The target, a Na+-translocating membrane potential-generating system MpsC domain-containing protein: MAEPQADAQLVSVTSVIANLVVRVTRDATGRGPTQARAYLNGDLVTVVMQDTLTKGEHTLVDFDRKELVLGTRRAFQEAMGPALIAGVEEATGRTVVAFLSSNSVDPDYSVESFILAPQKAALLV

The starting binder, a nanobody numbered sequentially along its chain: QVQLVESGGALVQPGGSLRLSCAASGFTVSSYFNRWYRQAPGKEREWVAGMFVIAGTTSYEDSVKGRFTISRDDARNTVYLQMNSLKPEDTAVYYCNVVRFKEYWGQGTQVTVSS

Co-folded model of the target and the binder:
Amino acid sequence: MAEPQADAQLVSVTSVIANLVVRVTRDATGRGPTQARAYLNGDLVTVVMQDTLTKGEHTLVDFDRKELVLGTRRAFQEAMGPALIAGVEEATGRTVVAFLSSNSVDPDYSVESFILAPQKAALLV
Amino acid sequence: QVQLVESGGALVQPGGSLRLSCAASGFTVSSYFNRWYRQAPGKEREWVAGMFVIAGTTSYEDSVKGRFTISRDDARNTVYLQMNSLKPEDTAVYYCNVVRFKEYWGQGTQVTVSS
């Protein structure tokens, strides 16, 4: 049953975006990051996540298979793209024109970046 | 195969009500977003209502606020749009949209509001 409200004024935009990325990452990979922080500055949204690797991925890194882990992470980020883009658009009320992802396995960091369309300047009529 | 099937579209008089349904198969509707769009003849498809499941929020296009309500029934794997106080300008084909790892669209259901 739908809840009648809760909007950006009740929960910060960056908090909503961070929660979205954490939950989608957990659903896609089986494990979410232990820390996530979102930033919104001008036309850029960035979410930095720490401790993102699953137990299986840690095994592969220990077995010297970092490139396989990085490749798999890229594939997961592609799969998550539609949900993440839609969520950032809903939270900001702005259009996402590009979605970019970067990963590090040692140290364990992942960055999701969204380029937003520039906001129109208000005009006096 | 993943399918979304809208139903409930009808011809109704101004001031009337309709409830649209969007039944999902091949996945659950407890995805990240459940949305309704509409497209009137000769116009672009426009967003009407959305449910952002993770944030626990619903949102509405200004012209339908207070008249339309989006909801879902997880047991029936179905999303609803309750439309009240219908106006002729609400006449359109209404589309269900669901987002998880892909974006899915239904075929649409026709709503016509006229005397």
């Amino acid at each position: 049953m739908a809840e009648p409200q809760a909007d950006a004024q009740l929960v910060s935009v960056t908090s909503v975006i961070a929660n979205l990325v954490v939950r989608v990452t957990r659903d896609a990979t089986g494990r979410g990051p232990t820390q996530a922080r979102a930033y919104l500055n001008g036309d850029l949204v960035t979410v930095v996540m720490q401790d993102t690797l699953t137990k299986g991925e840690h095994t592969l890194v220990d077995f010297d298979r970092k490139e396989l882990v990085l490749g798999t992470r890229r594939a997961f980020q592609e799969a998550m793209g539609p949900a993440l883009i839609a969520g950032v658009e809903e939270a900001t009320g702005r259009t996402v024109v590009a979605f970019l992802s970067s990963n590090s396995v040692d140290p364990d960091y992942s960055v999701e970046s969204f380029i937003l369309a520039p906001q129109k300047a208000a005009l006096l009529v | 195969q993943v399918q979304l099937v809208e139903s409930g579209g009808a011809l109704v008089q101004p001031g009337g009500s309709l409830r649209l349904s969007c039944a999902a198969s091949g996945f659950t509707v407890s995805s990240y977003f459940n949305r309704w769009y509409r497209q009137a003849p000769g116009k672009e498809r426009e967003w009407v209502a959305g449910m952002f499941v993770i944030a626990g929020t619903t949102s509405y296009e200004d012209s339908v606020k207070g008249r339309f309500t989006i909801s879902r029934d997880d047991a029936r794997n179905t999303v609803y749009l309750q439309m009240n106080s219908l106006k002729p300008e609400d006449t359109a084909v209404y589309y269900c949209n669901v987002v998880r790892f892909k974006e899915y669209w239904g075929q649409g259901t026709q709503v016509t509001v006229s005397s």

The site was a helical, largely nonpolar surface of the target, with charges at R23, D27 and E90. In the nanobody's CDR1, Y32 lay against target V24, D27 and A83 and hydrogen-bonded to D27, while F33 covered A86, G87 and E90. In CDR2, F52 met V16 and L20, and I54 met L20 and R23. In CDR3, V99 rested on P82 and A83, R100 formed a salt bridge with D27, and F101 lay across D27, A28, A79 and M80.

Every structure and outcome here was computed, with nothing measured. Each step mutated the nanobody baseline, the best design up to that point.

## Step 1: One mutation per loop

With F33Y/I54L/F101I, the modelled interface deteriorated sharply. No reliable binding arrangement emerged. Losing the binder's F101 ring beside target A28 and M80 may have mattered, but the other mutations also altered contact residues.

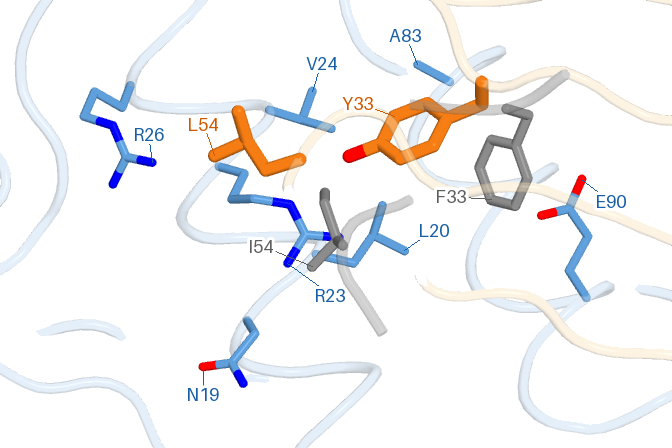
F33Y and I54L near target L20, R23, A83 and E90, with old side chains gray, new ones orange and target residues blue, as in all close-ups. Dashes in these pictures mark polar contacts in a single prediction; the text follows the consensus of the predictions, so the two can differ.

## Step 2: Aromatics in CDR2

R35H/I54Y/S59F scored far below the baseline. The complex became too uncertain to interpret. Binder R35 and S59 had only grazed target E90, but histidine largely removed a positive charge near that acid, while tyrosine added bulk beside L20 and R23.

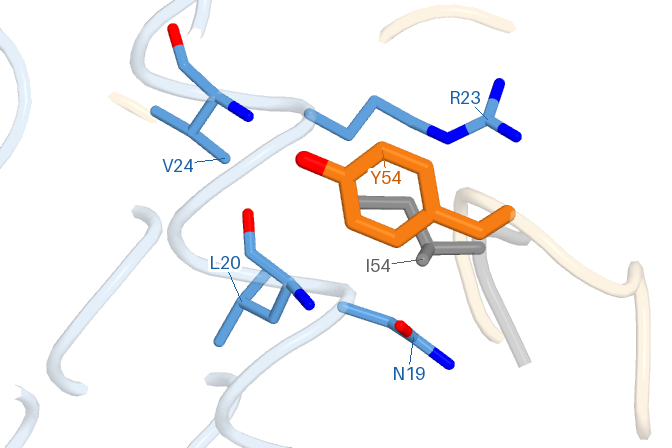
I54Y, overlaid on the baseline pose, with target N19, L20, R23 and V24.

## Step 3: Positions 57, 58 and 99

T57S/T58K/V99I was computed to be strongly unfavorable. Neither binder threonine had touched the target consistently, and isoleucine added just one carbon beside target P82 and A83. The old contacts did not explain why the model could no longer place the nanobody.

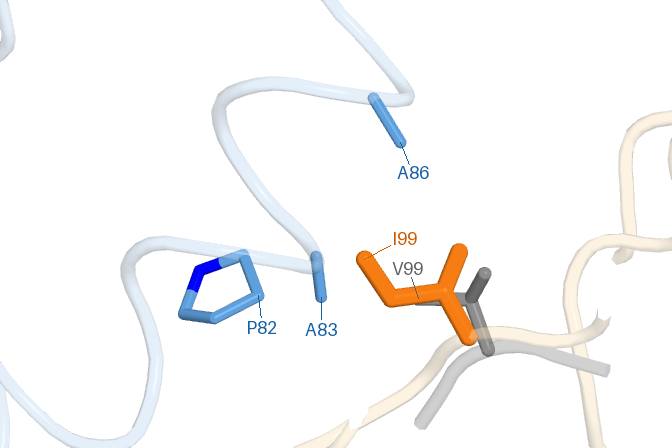
V99I beside target P82, A83 and A86.

## Step 4: Exchanging rings

S30N/F52S/R100K/F101W improved the modelled interface and became the baseline. Binder W101 kept target D27, A28 and M80 and reached V24 in place of A79, suggesting that the larger ring suited this nonpolar patch.

Several contacts disappeared. Binder S52 left V16 and L20 and only brushed E90. K100 gave up the D27 salt bridge for light contact with A79, P82 and A83, and F33 lost E90. N30, like the serine before it, stayed clear of the target. The gain belonged to the combination, but it showed that the model could do without the old F52 contacts and that salt bridge.

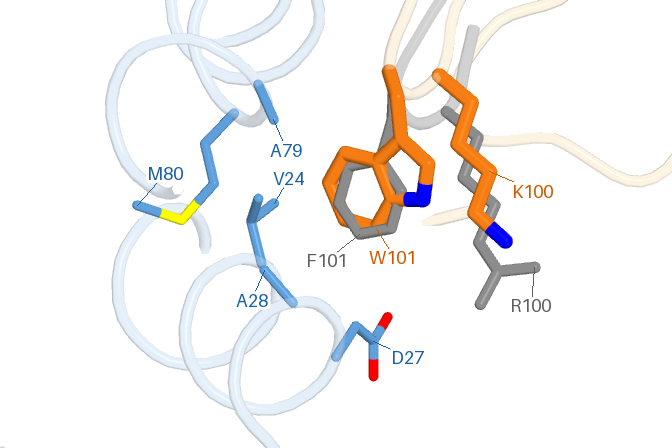
F101W and R100K with target V24, D27, A28, A79 and M80.

## Step 5: Moving a charge

R35W/S59R/W101Q scored far below the new baseline. No dependable pose remained. Glutamine replaced the binder's broad ring over target V24, A28 and M80 with a flexible polar group, a plausible cost, although the changes near A86 and E90 could also have contributed.

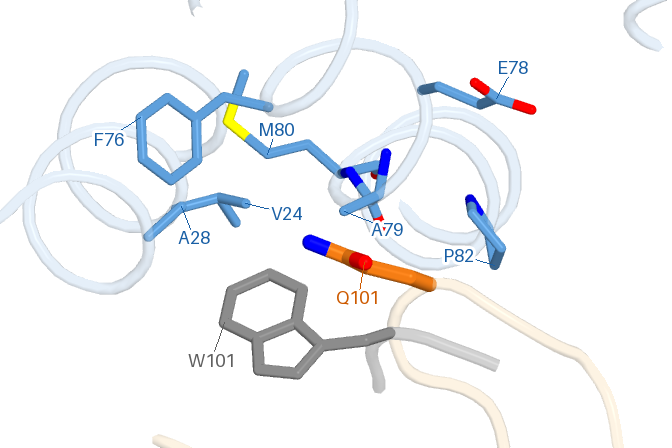
W101Q, overlaid on the baseline pose, with target V24, A28, A79 and M80.

## Step 6: Glycine and leucines

The modelled interface deteriorated severely with Y32G/I54L/V99L. Its geometry was left unresolved. Glycine removed both the binder's ring against target V24 and A83 and its hydroxyl for D27, a more drastic chemical change than either leucine.

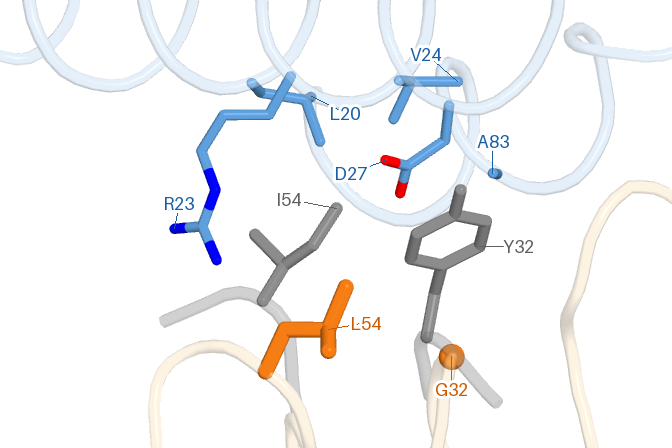
I54L and Y32G, overlaid on the baseline pose, with target L20, R23, V24, D27 and A83.

## Step 7: Revisiting CDR3

V53T/V99I/K100R/W101F was computed to be highly unfavorable. It restored the binder's original R100 and F101, yet gave no credible complex. That pair may have depended on the original F52, though V99I beside target P82 and the noncontacting V53T clouded the comparison.

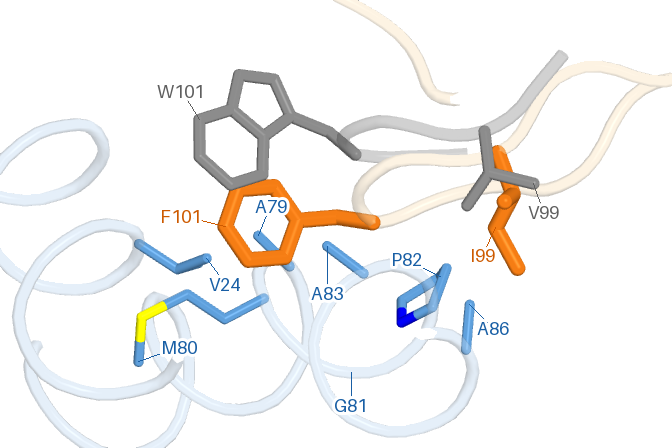
W101F and V99I, overlaid on the baseline pose, with target V24, M80, P82 and A83.

## Step 8: Valines in CDR1

Y32V/F33V/R35K fell far below the baseline score. The nanobody's position became uncertain. Its two rings had spanned target V24, D27, A83, A86 and G87. Short valines probably could not cover that surface, and neither could hydrogen-bond to D27 through its side chain.

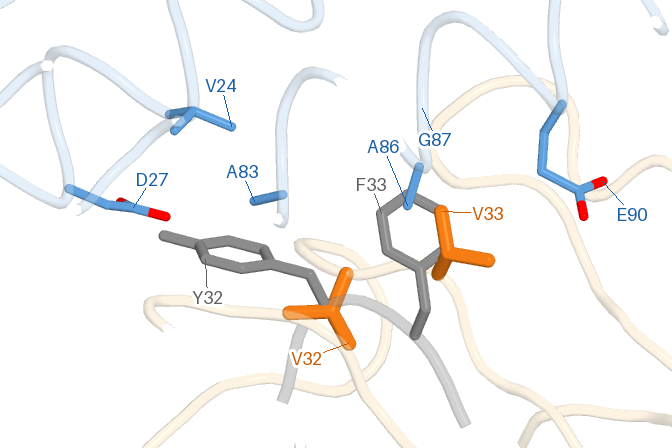
F33V and Y32V with target V24, D27, A83, A86 and G87.

## Step 9: Leucines in CDR2

I54L/A55L/W101F scored below the baseline. Binder L54 added target V24 to L20 and R23 but lost the backbone hydrogen bond that I54 had made to R23. L55 reached E90 and A91, which alanine had not, and S52 gained a hydrogen bond to E90. F101 touched the same residues as tryptophan, perhaps covering them less fully. The added contacts did not add up to a better design.

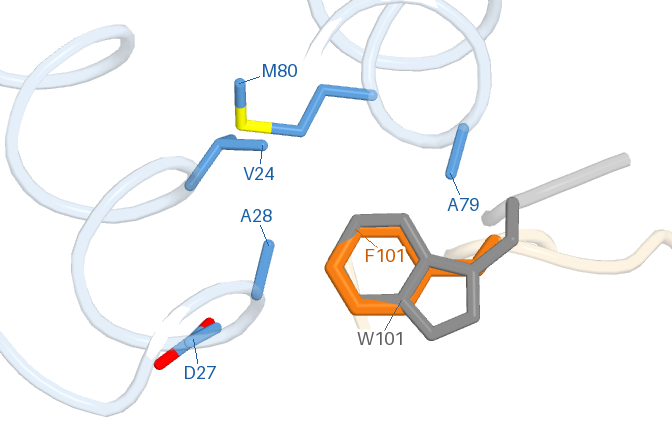
W101F with target V24, D27, A28, A79 and M80.

## Step 10: Charges in CDR2

Y32L/R35T/S52K/A55E made the modelled interface deteriorate badly. No pose could be trusted. Binder L32 lacked the hydroxyl for target D27, and although K52 offered a positive charge near E90, the same variant removed R35 and introduced an acid nearby.

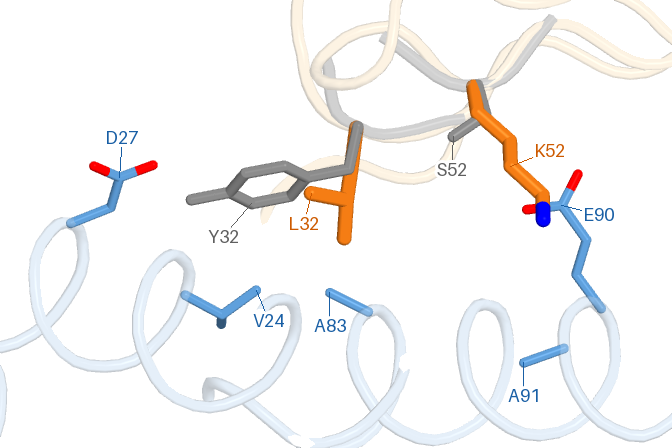
Y32L and S52K, overlaid on the baseline pose, with target V24, D27, A83 and E90.

## Step 11: Two tyrosines

F33Y/I54Y/S59A was computed to be unfavorable. Binder Y33 retained target A83, A86 and G87 and added E90, while A59 skimmed E90 as serine had. Y54 still lay against L20 and R23 but lost the backbone hydrogen bond to R23. Both rings could therefore be accommodated, and the contacts did not clearly identify the cost.

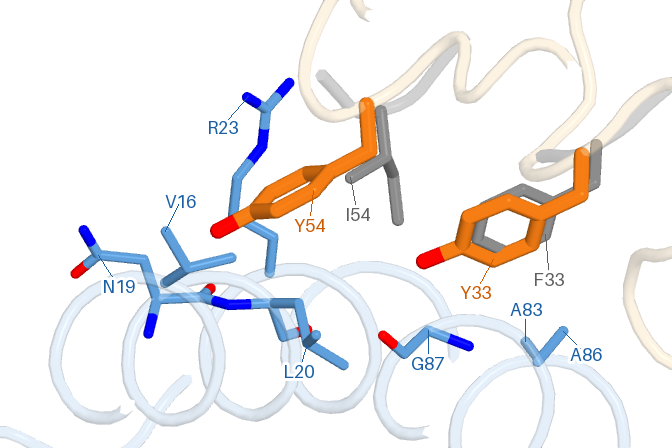
F33Y and I54Y with target L20, R23, A83, A86 and G87.

## Step 12: Reworking CDR1 and CDR2

Y32T/F33I/S52Q/I54K scored far below the baseline. The model found no convincing fit. Both of the binder's CDR1 rings were gone, and K54 brought a positive charge to a position facing target L20 and R23, where repulsion seems plausible.

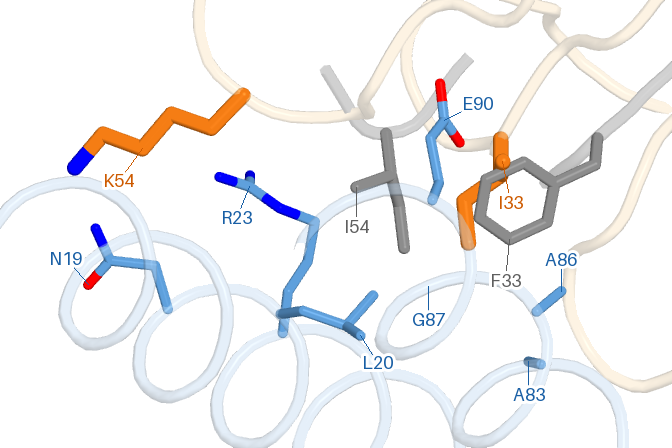
F33I and I54K with target L20, R23, A83, A86 and G87.

## Step 13: Around the rim

With T28S/S31A/K102R, the modelled interface improved, and all three were carried forward. Binder positions 28 and 31 made no lasting target contact before or after, and R102 brushed P82 just as lysine had. Elsewhere, binder S52 gained a hydrogen bond to target E90. The loops may have shifted subtly, but the mutated residues' own contacts did not explain the gain.

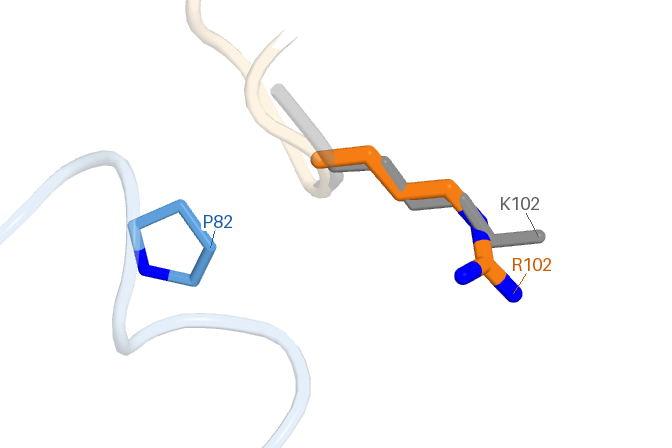
K102R beside target P82.

## Step 14: Positions 32, 33, 52 and 100

Y32F/F33I/S52L/K100S was computed to be very unfavorable. The binding mode became unclear. The binder lost the hydroxyls that had bonded to target D27 and E90, along with the ring over A86 and G87. K100 had bonded to A83 backbone to backbone, which serine could in principle also do. With so much changed, the value of the Y32 hydroxyl alone remained open.

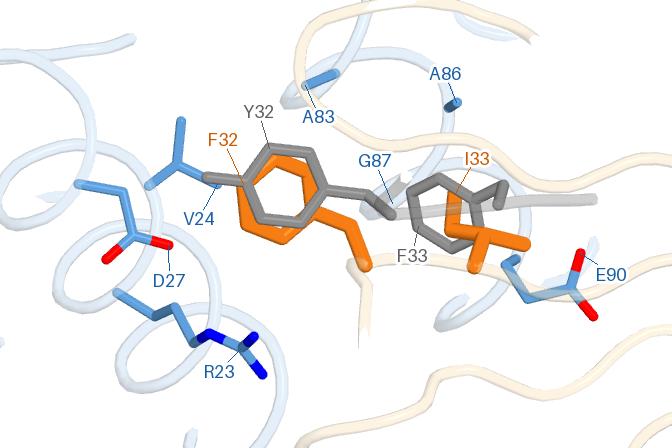
Y32F and F33I with target V24, D27, A83, A86 and G87.

## Step 15: Three larger or reshaped aliphatics

I54L/A55L/V99I scored above the baseline and replaced it. Binder L54 added target V24 to L20 and R23, L55 rested against E90 where alanine had only grazed it, and I99 kept the P82 contact. In this design, binder R35 also formed a salt bridge with E90.

The leucines plausibly filled out the surface between the target helices. The same pair had appeared in step 9, but now it came with W101, I99 and the step 13 mutations. V99I, too, had featured in unfavorable variants, so the value of these mutations seemed to depend on their company.

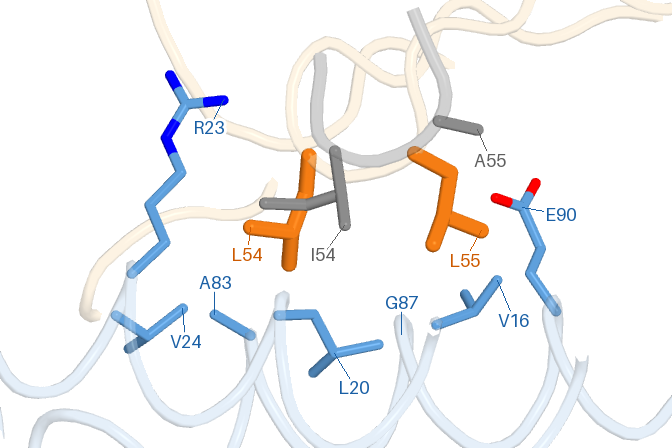
I54L and A55L with target L20, R23, V24, G87 and E90.

## Step 16: Arginine and alanine in CDR1

Under Y32R/F33A/E103D, the modelled interface deteriorated steeply. No well-defined complex remained. Binder R32 might have paired with target D27, but both rings over V24, A83, A86 and G87 had been removed. That loss seems likelier to matter than shortening binder E103, which had only skimmed P82.

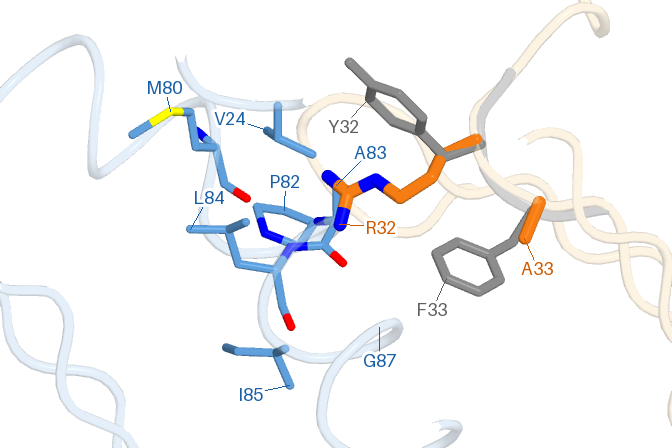
Y32R and F33A, overlaid on the baseline pose, with target V24, M80, A83 and G87.

## Step 17: Changes across the binding face

F33V/R35H/L54E/I99F scored far below the baseline. The pose was again unreliable. The binder lost its ring over target G87 and the arginine paired with E90, while gaining an acid beside nonpolar L20 and V24 and a bulky ring at P82. Any of these could have contributed.

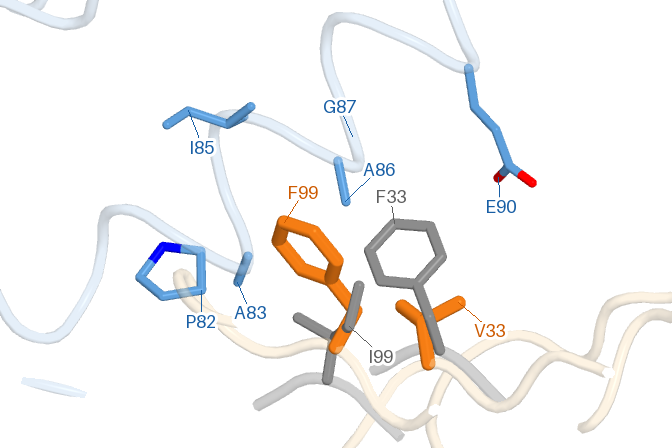
I99F and F33V, overlaid on the baseline pose, with target P82, A83, A86, G87 and E90.

## Step 18: Histidine and tryptophan in CDR2

L55H/T57W/E103L was computed to be unfavorable. Binder H55 kept target E90, added L20 and G87, and hydrogen-bonded to the G87 backbone. W57 hydrogen-bonded to E90, which threonine had only brushed, while L103 remained marginal at P82. The contacts alone did not explain the decline, though burying polar groups can cost more than their hydrogen bonds return.

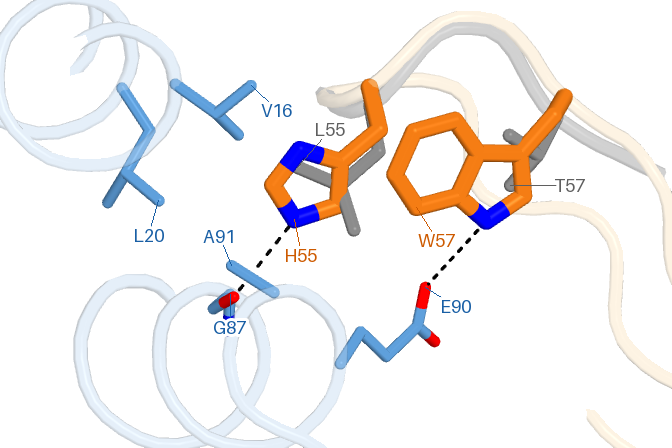
L55H and T57W with target V16, L20, G87, E90 and A91.

## The best design

The step 15 design was best overall, combining the mutations of steps 4, 13 and 15. It scored far above the start and had a confidently predicted interface.

Its sequence: QVQLVESGGALVQPGGSLRLSCAASGFSVNAYFNRWYRQAPGKEREWVAGMSVLLGTTSYEDSVKGRFTISRDDARNTVYLQMNSLKPEDTAVYYCNVIKWREYWGQGTQVTVSS

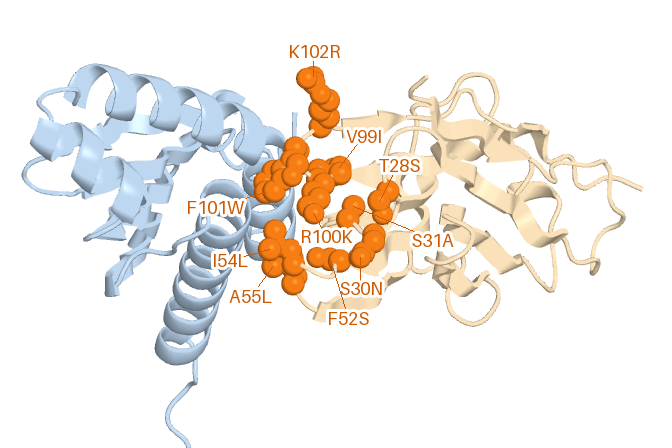
The whole final complex, with the target pale blue, the binder pale orange and side chains that differ from the start as orange spheres.

## What this target wants

The predictions favor aromatic rings over the target's small and nonpolar helical residues. Binder Y32 covered V24 and A83 while hydrogen-bonding to D27, F33 lay over A86, G87 and E90, and W101 spanned V24, D27, A28 and M80. Around those rings, they favor medium aliphatic side chains: L54 against target L20, R23 and V24, L55 against E90, and I99 against P82. Binder R35 supplied a positive partner for E90, and the V53 backbone hydrogen-bonded to R23. A small serine at binder position 52 was compatible with all of this.

The predictions disfavor variants that replaced Y32 or R35, removed the ring at 33 or 101, or put a charge at 54. Those mutations always came with others, so the preferences are inferences from combinations. Extra contacts, particularly around target E90, did not by themselves signal stronger predicted binding.